Designing a minibinder against a halobacterial output domain

The target is a halobacterial output domain-containing protein from Halobacterium.

Target sequence: MSASPSEQILTRIAARRDSDVVDLPPLYDSIDPEKLDAVVQSLDDGHLSFTYAGFAVKVTSDGDVALSRRASTTWS

Starting minibinder: GLVTLSPRLMRNMRELLLDANENGTTLRFEFRDGSRRVTVIFRPAPIRRAKDIERFIDRAVQRIAAAAAGEEEAEAEAEAEAELN

Backbone model:
């Protein structure tokens, strides 16, 4: 894969907001991107979810990123 | 598939959770064990003492590792431990 999970998160959210990545809140204020990448890439059959930049972000162990705009209160 | 967390992955997981706790970020881990789903929710806690933070994070890492390995207890105990103060 040429794009890390954290890079894919940023790219996909910027596209959804029609903005540049540099205009997004710093990802590391929500989650450490290096540790996120390391953990996700090592988990088999696992998903990791969190909230960032107004999206519910779901990252699978194979590196797919799914975004939802709906804020779920069941997480917080 | 089931996975046994290596020492390196355990350390990275620990550091990820420490960072998430400091930032107030809730993390949801979901693993599939055959036809069953195991979910571990990590909710940040406002723990003041460093030793207590360390224990809180280590317990959370152990719960995630058990869920990834397909052990049943993580599901029920993770919810109880997520409310630890």
């Amino acid at each position: 894969m040429s794009a890390s999970p954290s890079e894919q998160i940023l790219t996909r959210i910027a596209a959804r907001r029609d903005s540049d990545v540099v205009d997004l809140p710093p990802l590391y204020d929500s989650i450490d991107p290096e540790k996120l990448d390391a953990v996700v890439q090592s988990l088999d059959d696992g998903h990791l979810s969190f909230t960032y930049a107004g999206f519910a972000v779901k990252v699978t162990s194979d590196g797919d990123v799914a975004l939802s705009r709906r804020a779920s209160t069941t997480w917080s | 598939g089931l996975v046994t967390l290596s020492p390196r992955l355990m350390r990275n997981m620990r550091e990820l959770l420490l960072d998430a706790n400091e930032n107030g970020t809730t993390l949801r881990f979901e693993f599939r064990d055959g036809s069953r789903r195991v979910t571990v929710i990590f909710r940040p806690a406002p723990i003041r003492r460093a030793k207590d933070i360390e224990r809180f994070i280590d317990r959370a890492v152990q719960r995630i590792a058990a869920a990834a390995a397909g052990e049943e207890e993580a599901e029920a105990e993770a919810e109880a431990e997520a409310e630890l103060n």

Every structure and outcome described here comes from computational prediction, not from measurement.

With the starting design as the reference, what do the binder replacements L5D, L9V and R11Y do?

Result: The candidate is a comparable predicted binder, and the reference stays. On the binder's first helix, L9 lies against target V39 and S42, while the shorter valine reaches only S42. Y11 just grazes target K35, and loop position 5 makes no lasting contact either way. The salt bridge from binder E15 to target K35 disappears at no evident cost.

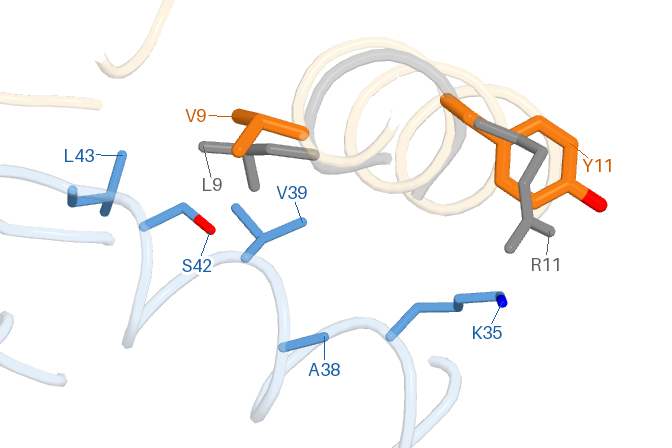
L9V and R11Y near target K35, V39 and S42, with old side chains gray, new ones orange and target residues blue. Here and below, any dashes link polar atoms that lie close in one sampled model; some don't hold up in repeat predictions, and the text doesn't count them.

What happens with N12T and L16M, both on the first helix?

Result: Predicted binding is about level, so neither is kept. Position 12 trades target A38 for K35. Binder L16 nestles among target I31, K35, L36 and V39, and methionine keeps all but L36, plausibly because it is flexible, nonpolar and similar in size.

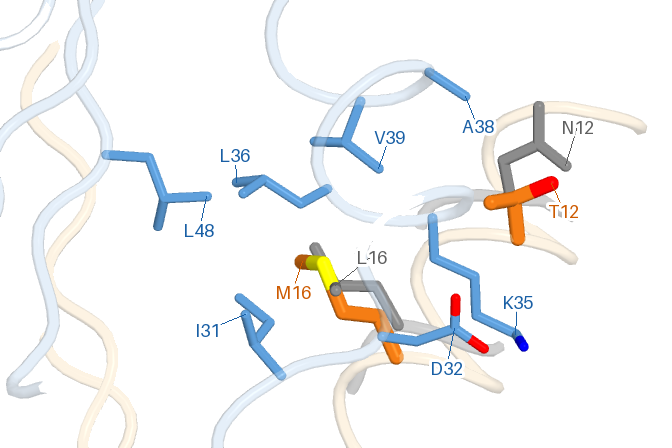
L16M and N12T with target I31, K35, L36, A38 and V39.

How does the combination N12G, E15L and R28Y fare?

Result: It is a much poorer predicted binder and cannot be placed reliably on the target. In the reference, binder N12 touches target A38, E15 pairs with target K35, and R28, on the binder's first strand, forms a backbone hydrogen bond with target S49. Glycine may loosen the helix and leucine removes a charge, but the blame cannot be divided.

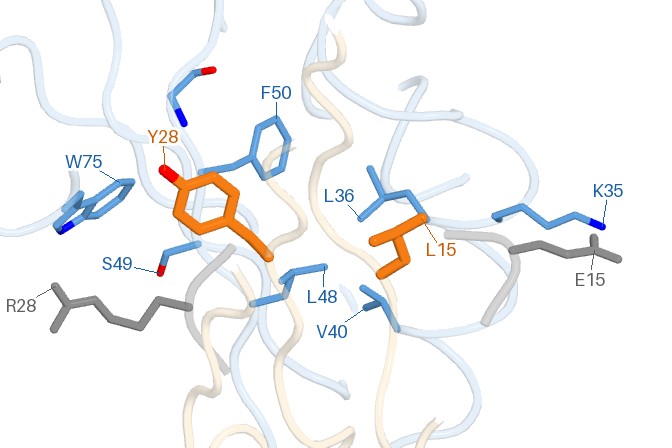
E15L and R28Y, overlaid on the reference pose, near target K35, S49 and F50.

What about L17R, D19S and E22Q?

Result: This too is a much poorer predicted binder, with no dependable arrangement of the complex. Of these helix residues, only D19 steadily touches the target in the reference, hydrogen bonding to the backbone of D32. Arginine in place of L17 could disturb the binder's own fold, though the contacts do not settle the cause.

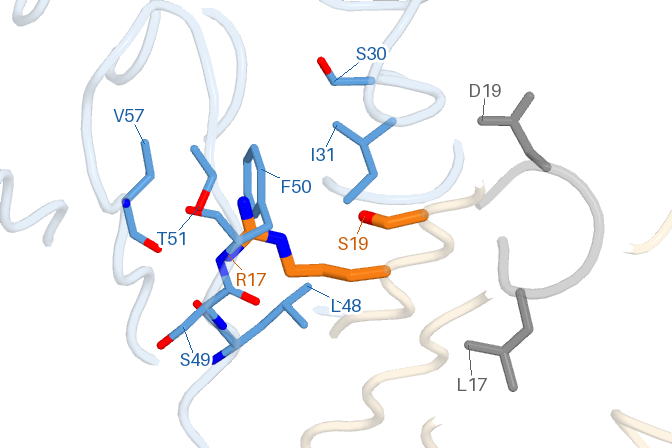
D19S and L17R, overlaid on the reference pose, near target S30, I31 and F50.

Where do N12H and L16Q lead?

Result: They give a much poorer predicted binder whose position is uncertain. Glutamine brings a polar amide to the largely nonpolar patch around target I31, L36 and V39, where it would probably lack partners. The histidine ring beside target A38 may also contribute.

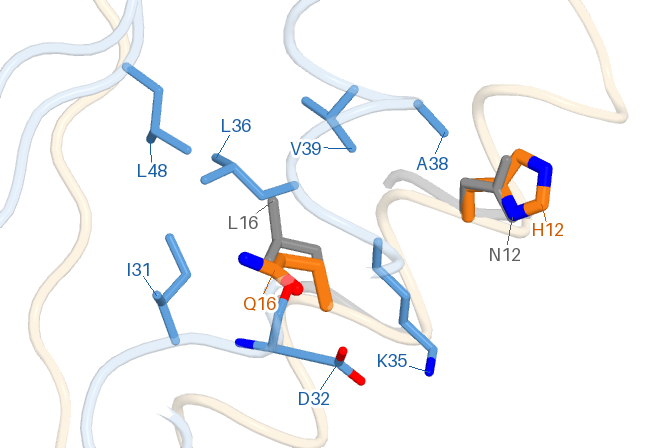
L16Q and N12H with target I31, L36, A38 and V39.

What follows from M13F on the helix and L27N on the first strand?

Result: The candidate is a poorer predicted binder. F13 touches target V39 just as methionine does. L27 rests against target L48 and F50, whereas asparagine hydrogen bonds to target T51 and the backbone of S30, and the binder shifts. The new polar bonds seem not to repay the lost nonpolar contact.

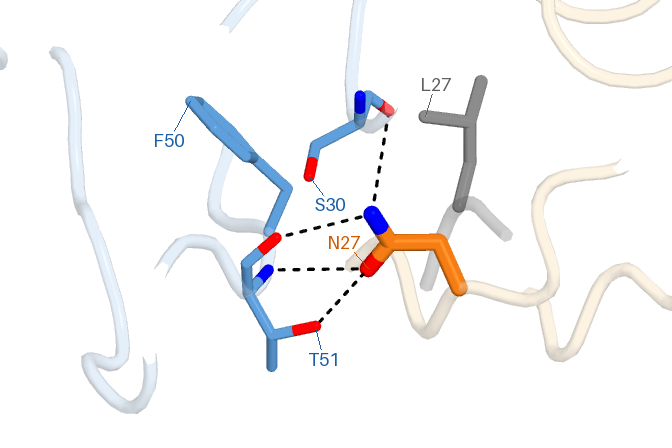
L27N near target S30, F50 and T51, with the old binder overlaid on the new pose.

How do G1H, E15Y and F29L compare with the reference?

Result: A much poorer predicted binder emerges, without a trustworthy pose. In the reference, the backbone of binder G1 bonds to target D45, E15 meets target K35, and F29 leans on target L48. Leucine may fill the strand position less well than phenylalanine, but no replacement is isolated.

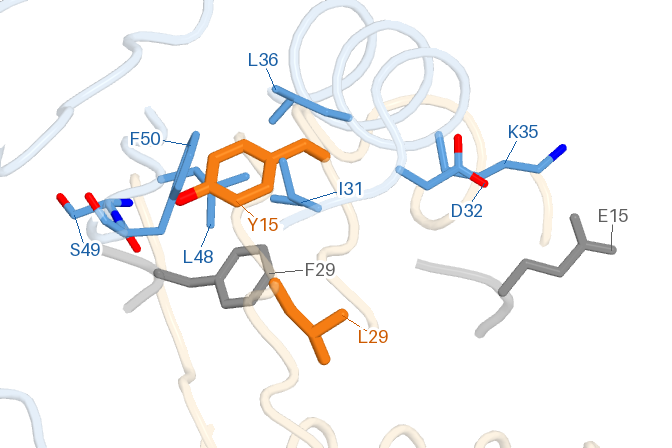
E15Y and F29L, overlaid on the reference pose, near target K35 and L48.

What is the effect of R11K, D19F and N23D?

Result: This is an equally good predicted binder, near enough, and it is not adopted. Position 11 stays clear of the target. F19 gives up a hydrogen bond but removes a negative charge beside target D32 and lies against Y28, I31 and D32. D23 still touches target D29 and S30 but loses asparagine's bonds to the backbone of Y28 and D29. Gains and losses may cancel.

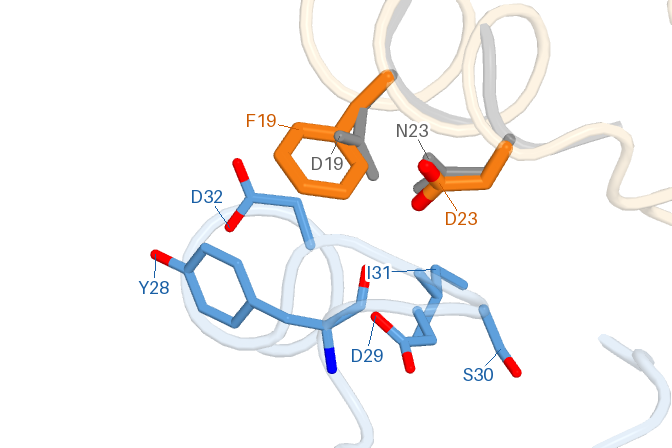
N23D and D19F with target Y28, D29, S30, I31 and D32.

What comes of V3R, L16Y and E30A?

Result: The candidate is a much poorer predicted binder with no reliable placement. Binder V3 only brushes the target in the reference, and E30 bonds to target H47 through its backbone, which alanine could also do. Suspicion therefore falls on tyrosine, perhaps too bulky for the space by target I31 and V39.

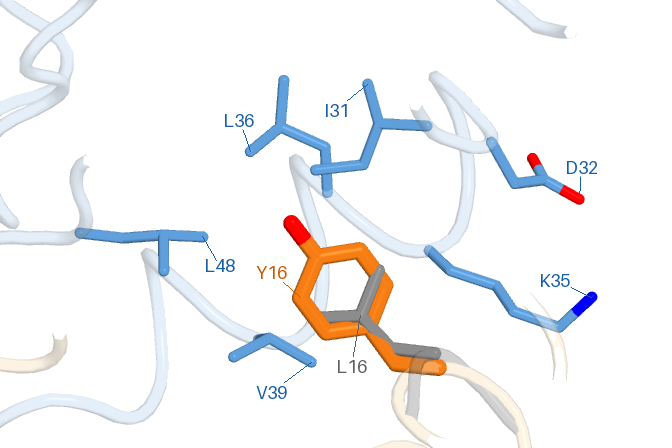
L16Y with target I31, K35, L36 and V39.

And L16W together with L27N and F31K?

Result: Again the candidate is a much poorer predicted binder, and its pose is unresolved. Tryptophan greatly enlarges position 16, asparagine removes the leucine facing target L48 and F50, and lysine puts a charge where binder F31 meets target L43 and G46. Any of these could spoil the nonpolar fit.

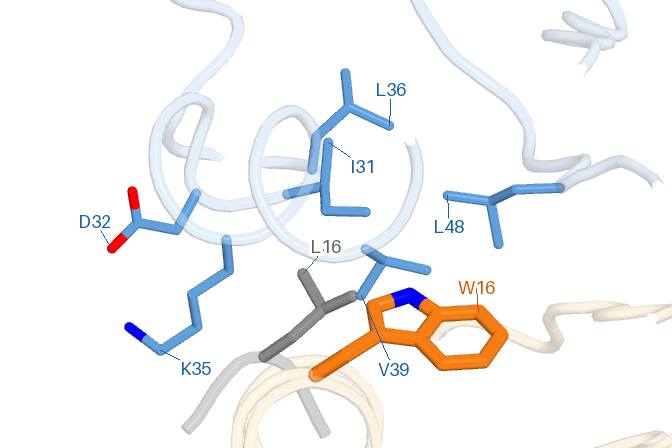
L16W with target I31, K35, L36 and V39.

How does L16Y do when paired with T26I?

Result: The pair makes a much poorer predicted binder that finds no clear position. Loop residue T26 has only a glancing contact with target S49 and F50 in the reference. Tyrosine recurring in another poor candidate strengthens the inference that a large ring does not suit position 16.

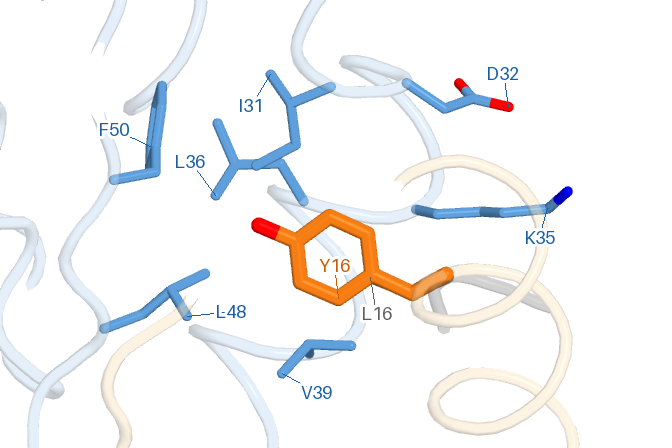
L16Y with target I31, L36, V39 and F50.

What do L16G and D19Y bring?

Result: The candidate is a comparable predicted binder, leaving the reference unchanged. Glycine retains only a faint contact with target L36, while Y19 settles against target I31 and D32, and binder R32 gains a backbone bond to target D44. These additions may compensate. Leucine is thus not indispensable at 16, and an empty space appears easier to tolerate than an ill-fitting side chain.

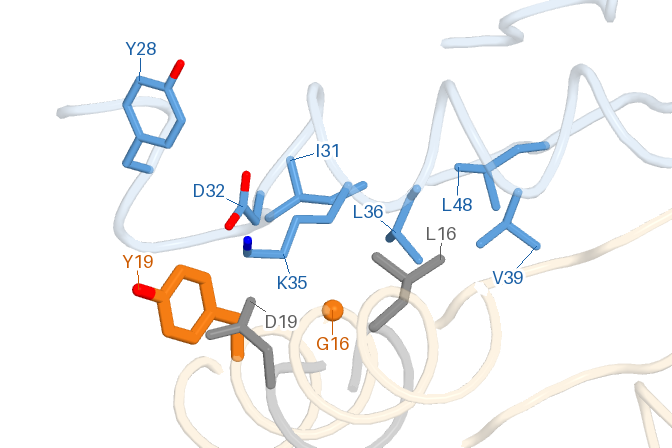
D19Y and L16G with target I31, D32, L36 and V39.

What happens with L16P and F29Y?

Result: They yield a much poorer predicted binder, with no credible pose. Proline lacks the backbone hydrogen a helix needs and may distort the segment facing target K35 and V39. Y29 also adds a hydroxyl to the ring that meets target L48 in the reference.

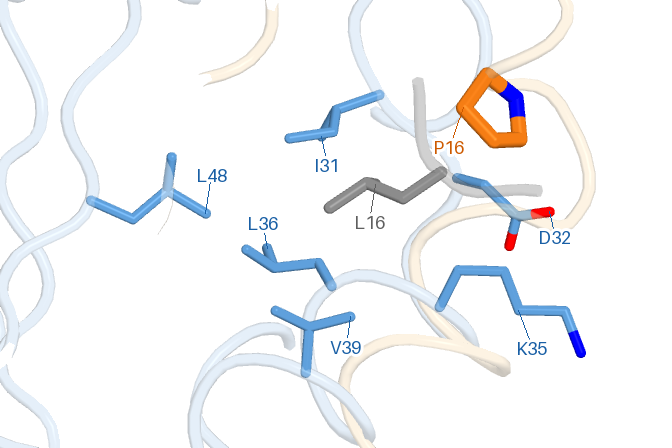
L16P, overlaid on the reference pose, near target I31, K35, L36 and V39.

How do R11H and L27Q fare?

Result: This is a much poorer predicted binder. Position 11 has no lasting target contact before or after. Q27 loses target L48 and merely skims S30 and F50, and the binder shifts. Together with the asparagine candidates, this suggests that position 27 needs a nonpolar side chain.

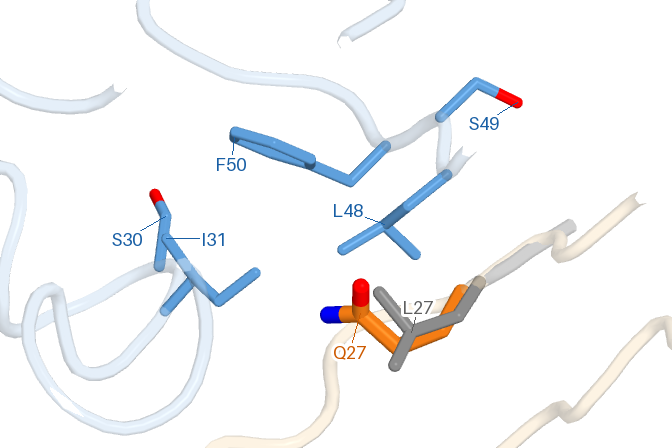
L27Q with target S30, L48 and F50.

What about N12I, D19S and N23L?

Result: The candidate is a better predicted binder and becomes the reference, carrying all three replacements forward. I12 touches target K35 as well as A38. S19 hardly reaches target D32, giving up a hydrogen bond but removing a likely charge repulsion. L23 exchanges its hydrogen bonds for contact with target I31, while keeping D29 and S30. Binder E30 also gains a salt bridge to target K58. Less repulsion and more nonpolar contact may explain the gain, but no single replacement can be credited. D19S evidently does not always bring the collapse seen alongside L17R and E22Q.

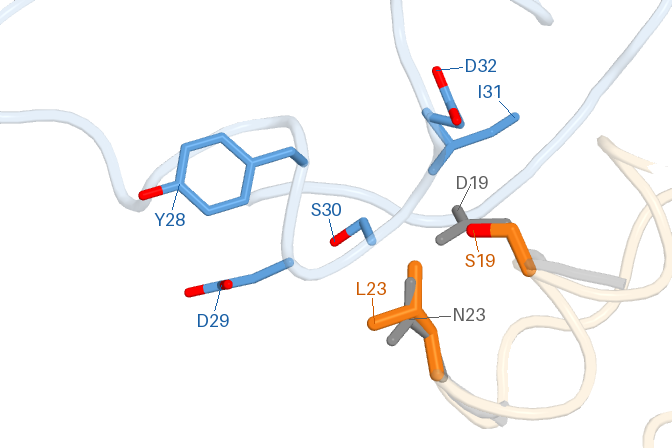
N23L and D19S with target D29, S30, I31 and D32.

From this reference, where do I12N, E15T and L16E lead?

Result: The candidate is a much poorer predicted binder and cannot be positioned with confidence. It removes the isoleucine against target K35 and A38 and the glutamate paired with K35. Burying a new charge by target I31 and V39 is a likely problem, echoing the glutamine tried at 16.

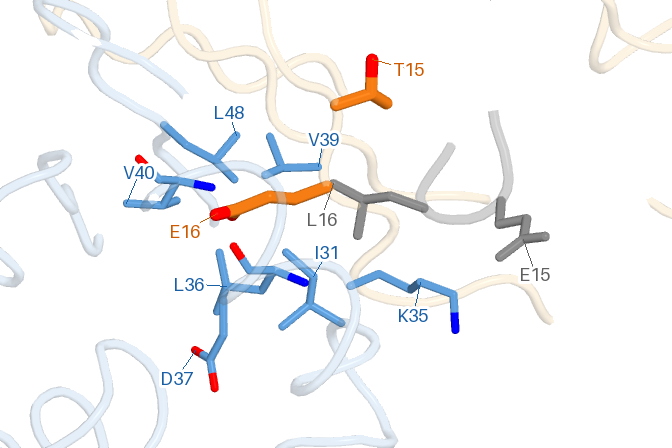
L16E and E15T, overlaid on the reference pose, near target I31, K35 and V39.

What do G1N, L9Y and E30L do?

Result: They produce a poorer predicted binder. N1 loses the backbone bond to target D45, while Y9 keeps leucine's partners, target V39 and S42. L30 retains the backbone bond to target H47 and rests against that residue, but cannot form the salt bridge with K58. The lost polar contacts may account for the decline.

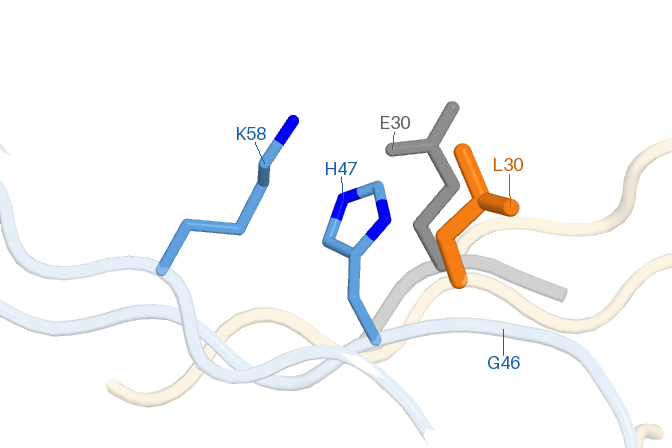
E30L with target G46, H47 and K58.

What is the effect of V3I and I12N?

Result: This candidate is a better predicted binder, and it becomes the reference with both replacements. I3 makes no steady contact, where valine brushes target S42. The restored N12 leaves target K35, touches A38 and V39, and hydrogen bonds to S42 and the backbone of A38. Binder L16 regains target L36 and E30 adds a hydrogen bond to target H47, although the E15 salt bridge goes. The amide's new bonds plausibly help, but the starting design has N12 without them, so context matters and V3I may share the credit.

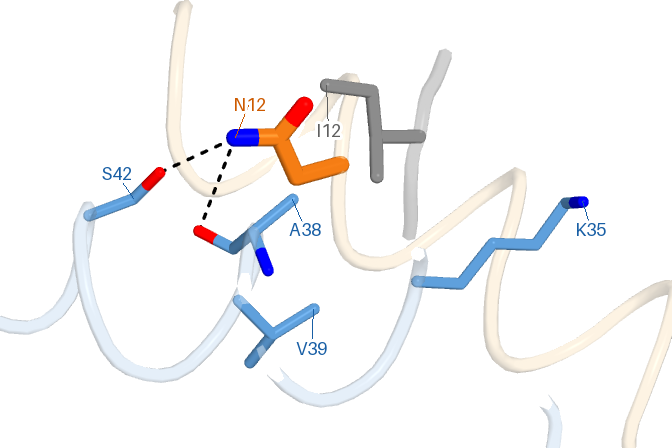
I12N with target K35, A38, V39 and S42.

How do T25F, T26R and E30P compare?

Result: The candidate is a much poorer predicted binder and is set aside. F25 abandons threonine's hydrogen bond to the backbone of target S30 and meets L48. R26 takes over the backbone bond to target S49 from binder R28, and P30 loses target H47 and lies by D45. The strand appears to slip out of register, perhaps because proline cannot donate a backbone hydrogen bond.

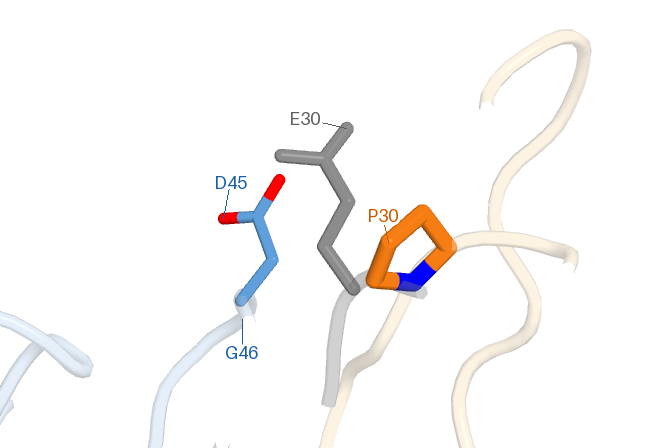
E30P near target D45 and G46, with the old binder overlaid on the new pose.

The best design overall is the reference established by V3I and I12N. It differs from the start by V3I, D19S and N23L, and is a much better predicted binder with a confidently modelled interface.

Final sequence: GLITLSPRLMRNMRELLLSANELGTTLRFEFRDGSRRVTVIFRPAPIRRAKDIERFIDRAVQRIAAAAAGEEEAEAEAEAEAELN

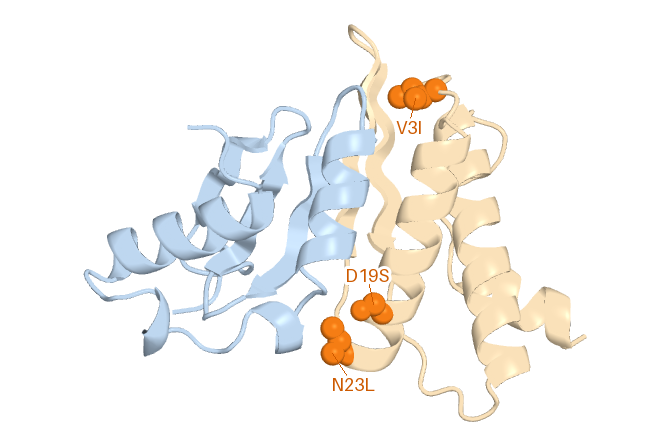
The final complex, with the target pale blue, the binder pale orange and side chains that differ from the start as orange spheres.

What, then, does this target want? The predictions favor a helix and a strand working together. On the binder's helix, they favor leucine at 9 against target S42 and L43, asparagine at 12 bonding to target A38 and S42, and a medium-sized nonpolar residue at 16 among target I31, K35, L36 and V39. Near the helix's end, they favor a small neutral residue at 19, leucine at 23 against target I31, and threonine at 25 bonding to target S30.

On the binder's strand, they favor nonpolar L27, F29 and F31 against target L48 and L43, with the backbones of R28, E30 and R32 bonding to target S49, H47 and D45. The salt bridge from binder E15 to target K35 appears dispensable. Although these replacements always come with others, the predictions disfavor large rings, polar or charged groups and proline at 16, polar amides at 27, and proline in the pairing strand.